# Mutations in a minibinder against a 4Fe-4S ferredoxin-type domain-containing protein

The target is a 4Fe-4S ferredoxin-type domain-containing protein.

Target sequence: MIRVDVSKCTGCRRCETVCAFFHTGKVSNRLARIKVVNLYESGIDGPVVCAQCKERYCMDCPVNALTIGSVGQIIYSPTGCVLCGTCETQCPIGAIEVFNECVYVCDLCGGRPKCVEACTEGAITYDPDGDMSLESLEKAEKMNPDQKRHNYVRKQGEELRKTWRGERA

Starting binder: GNHASAAFQRWLVAAMKEELASSPEDIAIFEEIYEQVPFDEQEEGESEEQFHNMIIRQIVTVLQFKGVDVSEQRVVERVRRLQ

Here is the predicted structure of the unmutated complex.
Amino acid sequence: MIRVDVSKCTGCRRCETVCAFFHTGKVSNRLARIKVVNLYESGIDGPVVCAQCKERYCMDCPVNALTIGSVGQIIYSPTGCVLCGTCETQCPIGAIEVFNECVYVCDLCGGRPKCVEACTEGAITYDPDGDMSLESLEKAEKMNPDQKRHNYVRKQGEELRKTWRGERA
Amino acid sequence: GNHASAAFQRWLVAAMKEELASSPEDIAIFEEIYEQVPFDEQEEGESEEQFHNMIIRQIVTVLQFKGVDVSEQRVVERVRRLQ
């Protein structure tokens, strides 16, 4: 799984750039499958990317356009996809998005994530044996992916604030 | 979205060619990447300077990913001097 430590993120977006370029050949952060959130009100920045979560909520695809690869990554097949947005709606953190007639979700770059390589701060790491549950999160099915990503980073910032309170006491 | 000016685009090309001047191979990599740069993706609330510096960062990040030795800070400085 991809692990994120928002306390180390500087908001530089280099992870978005290499992700988009590796997958599309284009220099466009909008085409990235990892998205950096900047919470200006709190000064917290954090990337959001598929957690390879235990629940696999996005796998409720009615046409089976999503499969799980050998390293636990989500693999999108556009051939049968009808762009219904079920996968986008079911993800509680906004890590999968329907945009520009395509589905954007992390595929771990086949097991060698380029976003990890691009992060000079160590905020993004790869643990192939790790797992994560998102069961504690509200699905927020009325929110768009960007709103879900902001919610998720805000929640991570709240956890950091608890740690900082203990250290500052 | 907002579009980076033709003047900035010319300054950027000049700055990059100067920075990479010792390597025709690196210039060729830059020219290929330049074809893929989005000059119209300025974010809401982003200043013109922040937008220009993000474009420079994107290009430098891709160049570094392809093994080119290039400094984001030096390119930012070169563009600023041409203004």

All structures and outcomes here are computed predictions, not laboratory measurements.

## A28R

The binder's Ala28, in helix 2, has no stable contact with the target. Predicted binding after A28R remains comparable. Arginine finds no partner either, which probably explains the indifference, and the starting binder remains the working design.

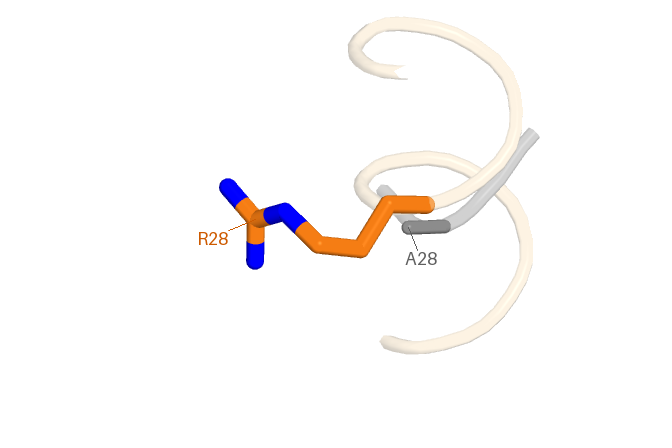
A28R, with the old side chain gray and the new one orange; target residues, blue in the close-ups, are too distant to appear here. The close-ups each come from a single predicted structure, whose polar contacts are dashed; a bond that most other predictions lack is treated as absent in the text.

## Q36N/E41P

Gln36, in binder helix 2, forms a backbone hydrogen bond with target Val27, while the loop residue Glu41 hydrogen-bonds to target Ser28 and touches Arg30. Once Q36N/E41P is introduced, the modelled interaction strengthens.

Asn36 keeps the backbone bond and adds contact with target Lys26. Pro41 still meets Arg30, and the binder's Asp40 takes over bonding to Ser28. Proline may stiffen the loop in a useful shape, though neither mutation is tested alone. This variant becomes the working design.

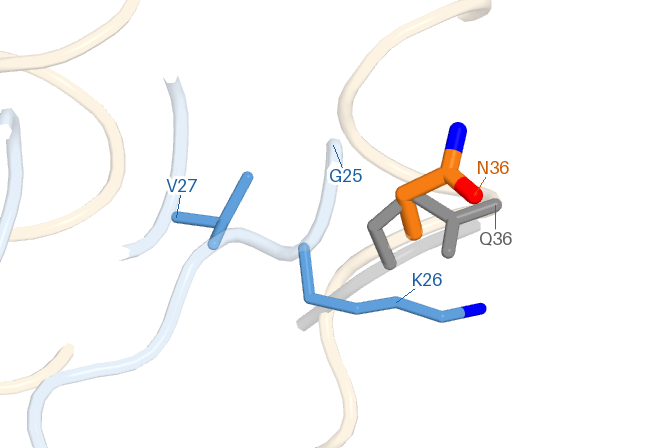
Q36N beside target Gly25, Lys26 and Val27.

## P41G/F65H

Binder Pro41 rests against target Arg30, and Phe65, in helix 3, against target Val18, Phe21 and Lys114. In the P41G/F65H variant, the predicted interaction is greatly weakened.

Gly41 loses its contact, His65 retains only Val18, and the binder's Asp40 releases target Ser28 and Asn29. A looser loop and a more polar ring on a hydrophobic patch could both contribute. The pair is discarded.

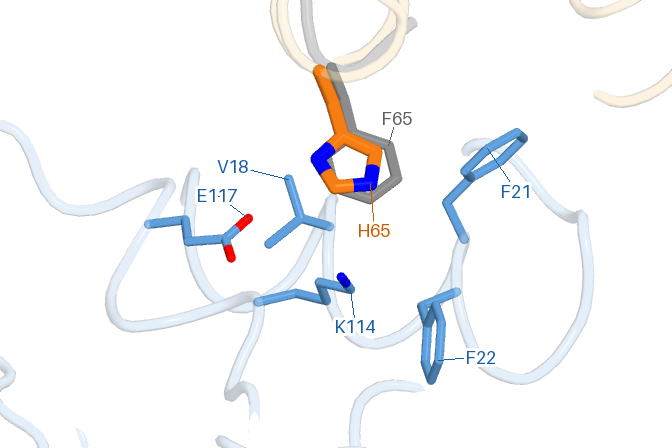
F65H with target Val18, Phe21, Phe22, Lys114 and Glu117.

## E72W

Glu72, in binder helix 4, forms a salt bridge with target Arg14. E72W seems to hurt binding in the prediction. Tryptophan makes no lasting contact, and the binder's Asp40 also loses some of its hold. The missing negative charge is the likely cause, and Glu72 stays.

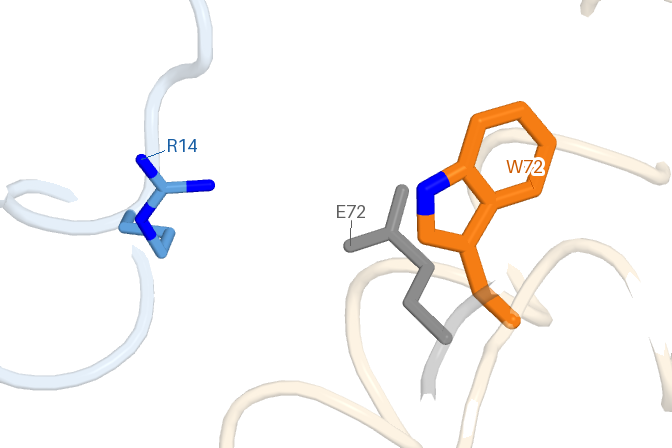
E72W near target Arg14.

## D40Y/E72D

The binder's loop residue Asp40 hydrogen-bonds to target Ser28 and the Asn29 backbone and touches Arg30, while Glu72 pairs with target Arg14. If the binder takes on D40Y/E72D, its engagement is expected to be severely impaired.

The binder cannot be placed reliably, so contacts offer no explanation. Tyrosine removes a compact hydrogen-bond acceptor and aspartate shortens the reach toward Arg14, but either role is conjecture. Neither mutation is kept.

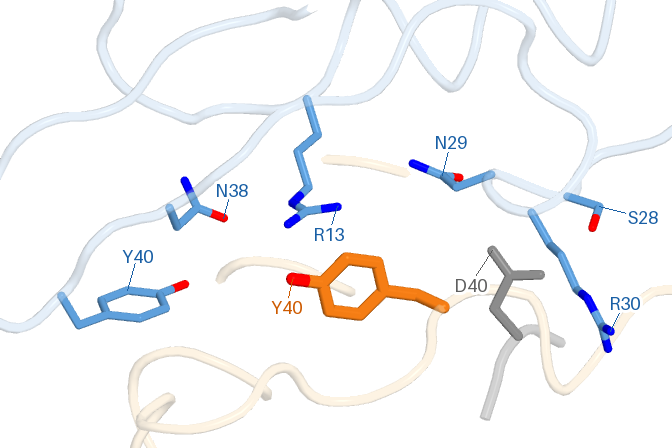
D40Y with target residues including Ser28, Asn29 and Arg30.

## Q58T

Gln58, in binder helix 3, lies against target Thr17 and Asn29. Predicted binding after Q58T deteriorates sharply. Threonine only grazes these residues and Val27, and the backbone bond between binder Asn36 and target Val27 disappears. The short, branched side chain probably cannot fill glutamine's space, so Gln58 is retained.

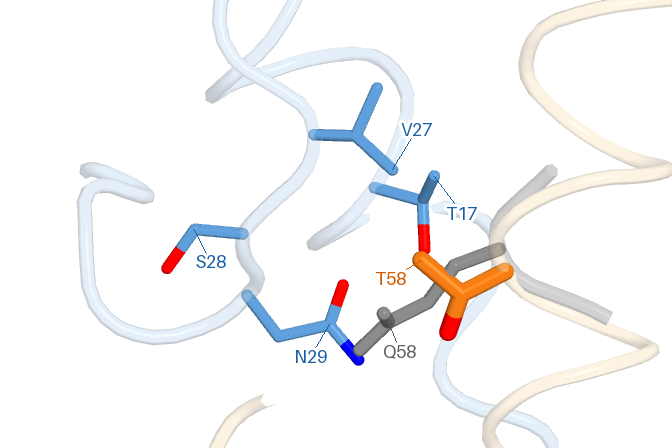
Q58T among target Thr17, Val27, Ser28 and Asn29.

## N36S/V62L

Binder Asn36 touches target Lys26 and bonds to the Val27 backbone; Val62, in helix 3, meets target Phe21 and Val27. Once N36S/V62L is introduced, the computed interaction weakens greatly.

Leu62 reaches further, adding target Thr17 and Val18. However, Ser36 lacks the backbone bond, and binder Ile33, Val37 and Pro38 lose contacts with target Val27 or Ser28. The larger leucine may push the loop aside, or serine may support it poorly. The working design stands.

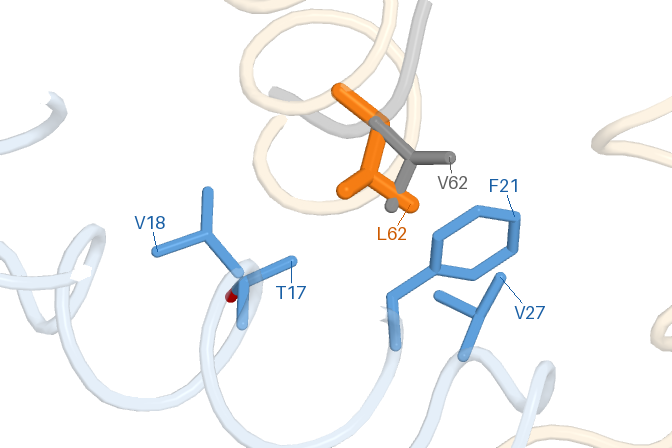
V62L with target Thr17, Val18, Phe21 and Val27.

## N36H/M54T

Binder Asn36 adjoins target Lys26 and Val27, and Met54, in helix 3, leans on target Arg13. In the N36H/M54T variant, the modelled interaction is weakened.

His36 preserves the backbone bond but leaves Lys26, Thr54 no longer reaches Arg13, and the binder's Asp40 loosens. Lost packing at either site could be responsible, and both mutations are dropped.

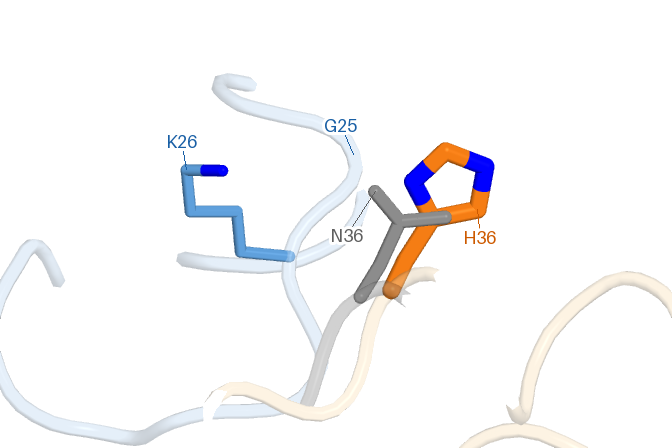
N36H beside target Gly25 and Lys26.

## P38L

Pro38, in the binder's loop, touches target Ser28. P38L is predicted to help binding.

Leucine spreads across target Lys26, Ser28 and Leu31 and forms a backbone hydrogen bond with Val27. Binder Asn36 also gains a hydrogen bond to Lys26. Unlike proline, leucine has a backbone NH to donate, so the gain plausibly combines main-chain pairing with wider nonpolar contact. P38L joins the working design.

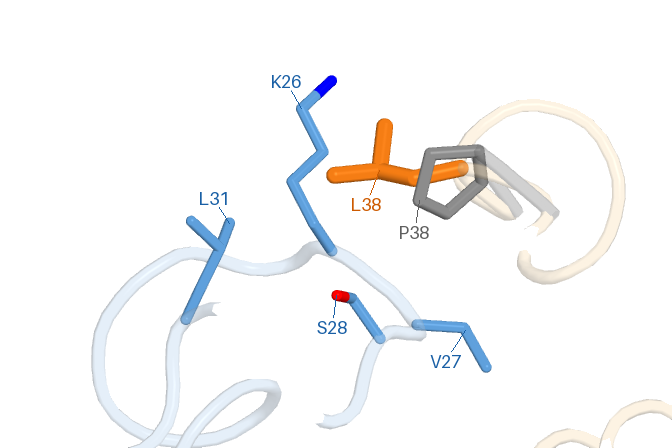
P38L with target Lys26, Val27, Ser28 and Leu31.

## D40T

Binder Asp40 engages target Ser28, Asn29 and Arg30. If the binder takes on D40T, its predicted engagement is impaired. Threonine holds none of these partners, and binder Leu38 slips from target Leu31. A hydroxyl apparently cannot replace a carboxylate that accepts hydrogen bonds beside a positive arginine. Asp40 stays.

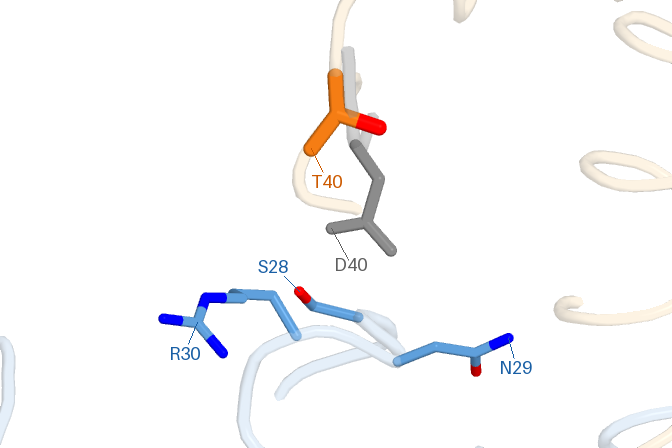
D40T near target Ser28, Asn29 and Arg30.

## I33L

Ile33, in binder helix 2, only brushes target Val27. Predicted binding after I33L remains comparable. Leucine settles against target Phe21 and Val27, but this extra contact brings no clear benefit, suggesting a peripheral position. The mutation is not carried forward.

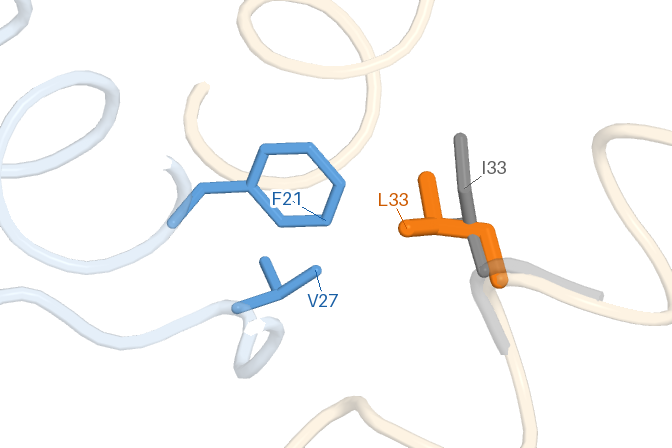
I33L with target Phe21 and Val27.

## I33V/Q58R

Binder Ile33 skims target Val27, while Gln58 now contacts target Thr17 and Ser28 and hydrogen-bonds to Asn29. Once I33V/Q58R is introduced, the modelled interaction weakens.

Val33 is similarly marginal. Arg58 keeps Thr17 and the Asn29 bond but loses Ser28, as does the binder's Asp40, which instead forms a salt bridge with target Arg30. Arginine's bulk and charge may disturb this corner, although its effect is not isolated. The pair is set aside.

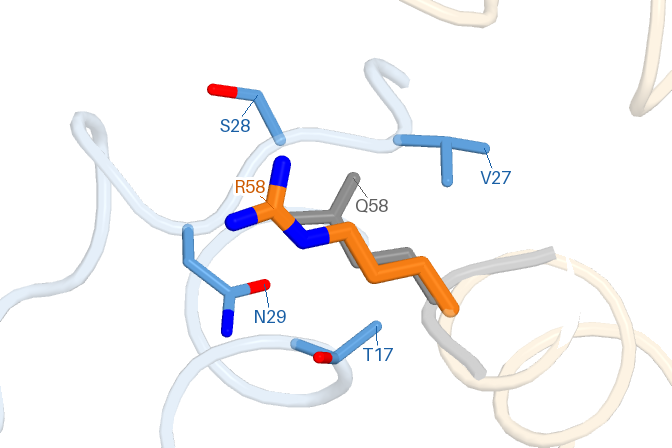
Q58R among target Thr17, Val27, Ser28 and Asn29.

## D40V/R57N

Binder Asp40 holds target Ser28, Asn29 and Arg30. Arg57, in helix 3, bonds to the target's Cys12 backbone and lies against Arg14 despite their like charges. In the D40V/R57N variant, the predicted interaction is much weaker.

Asn57 keeps the Cys12 bond and removes the repulsion but gives up packing. Val40 touches Ser28 without hydrogen bonding. Losing the carboxylate probably contributes, as with D40T, while the share of R57N is unknown. Neither is adopted.

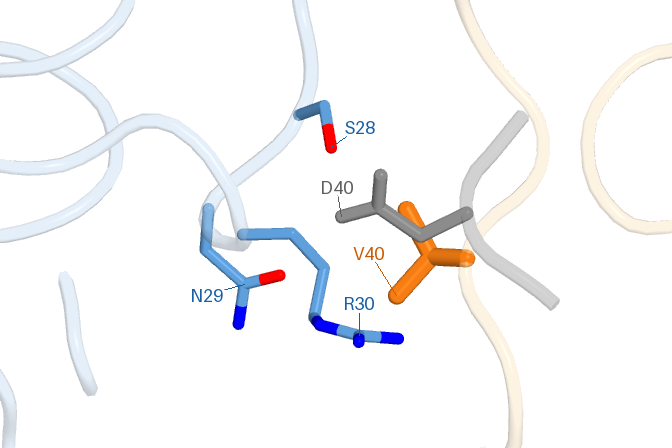
D40V near target Ser28, Asn29 and Arg30.

## M54E/T61H

In binder helix 3, Met54 touches target Arg13, and Thr61 sits against target Arg14 and Thr17. M54E/T61H appears to hurt computed binding.

Glu54 forms no salt bridge with Arg13 and merely grazes target Asn29. His61 keeps threonine's partners, while binder Asp40 loses its bond to Asn29. Lost methionine packing or crowding by histidine may be responsible, and the working design is unchanged.

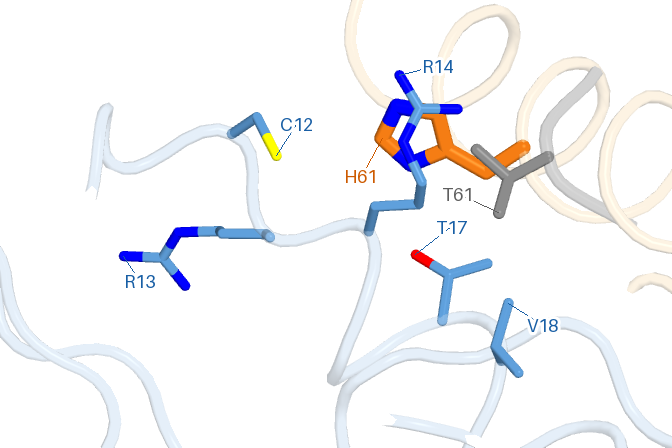
T61H with target residues including Arg14 and Thr17.

## Q58Y

Binder Gln58 fits among target Thr17, Ser28 and Asn29. If the binder takes on Q58Y, its engagement is expected to be impaired. Tyrosine still touches Thr17 and Asn29 but loses Ser28 and the Asn29 hydrogen bond. With threonine and arginine, this suggests a site selective for both size and shape. Gln58 remains.

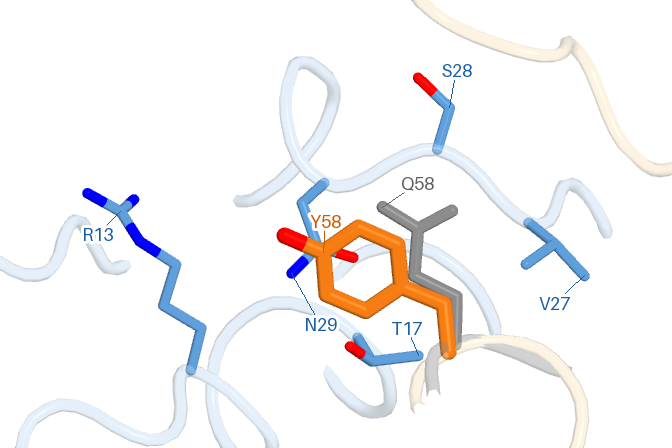
Q58Y with target residues including Thr17, Ser28 and Asn29.

## The final design and the target's preferences

The best design carries Q36N/P38L/E41P. It is predicted to bind far better than the starting binder, with a confidently modelled interface.

Final binder: GNHASAAFQRWLVAAMKEELASSPEDIAIFEEIYENVLFDPQEEGESEEQFHNMIIRQIVTVLQFKGVDVSEQRVVERVRRLQ

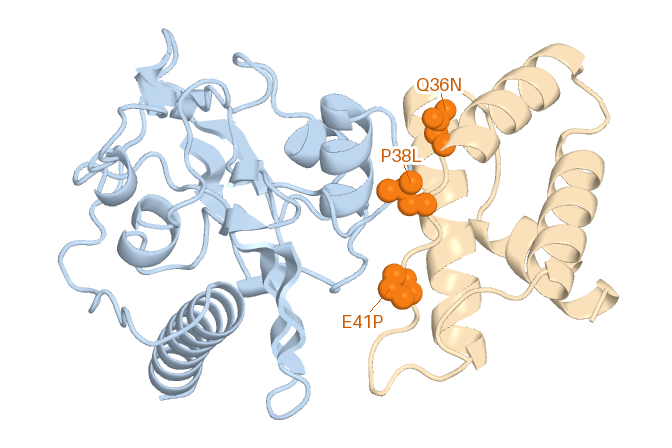
The final complex, with the target pale blue, the binder pale orange and the mutated side chains as orange spheres.

The predictions favor a binder that follows the target's loop from Lys26 to Leu31. Binder Asn36 and Leu38 pair with the Val27 backbone, leucine adds nonpolar contact, and Asp40 supplies a compact carboxylate for Ser28 and Asn29. Pro41, against Arg30, is supported only by paired mutations.

On binder helix 3, the predictions favor a medium-length amide, Gln58, beside target Thr17 and Asn29. The best design also keeps hydrophobic Val62 and aromatic Phe65 against target Phe21, and Met54, Arg57 and Thr61 along the target's Cys12 to Thr17, although none is varied alone. In helix 4, an acidic Glu72 suits target Arg14.

The changes to avoid are neutral replacements for binder Asp40 or Glu72, shorter or bulkier residues at 58, and a return to proline at 38. Extra contact near target Phe21 is not enough by itself, and gains elsewhere appear not to pay when the binder's loop loses its hold.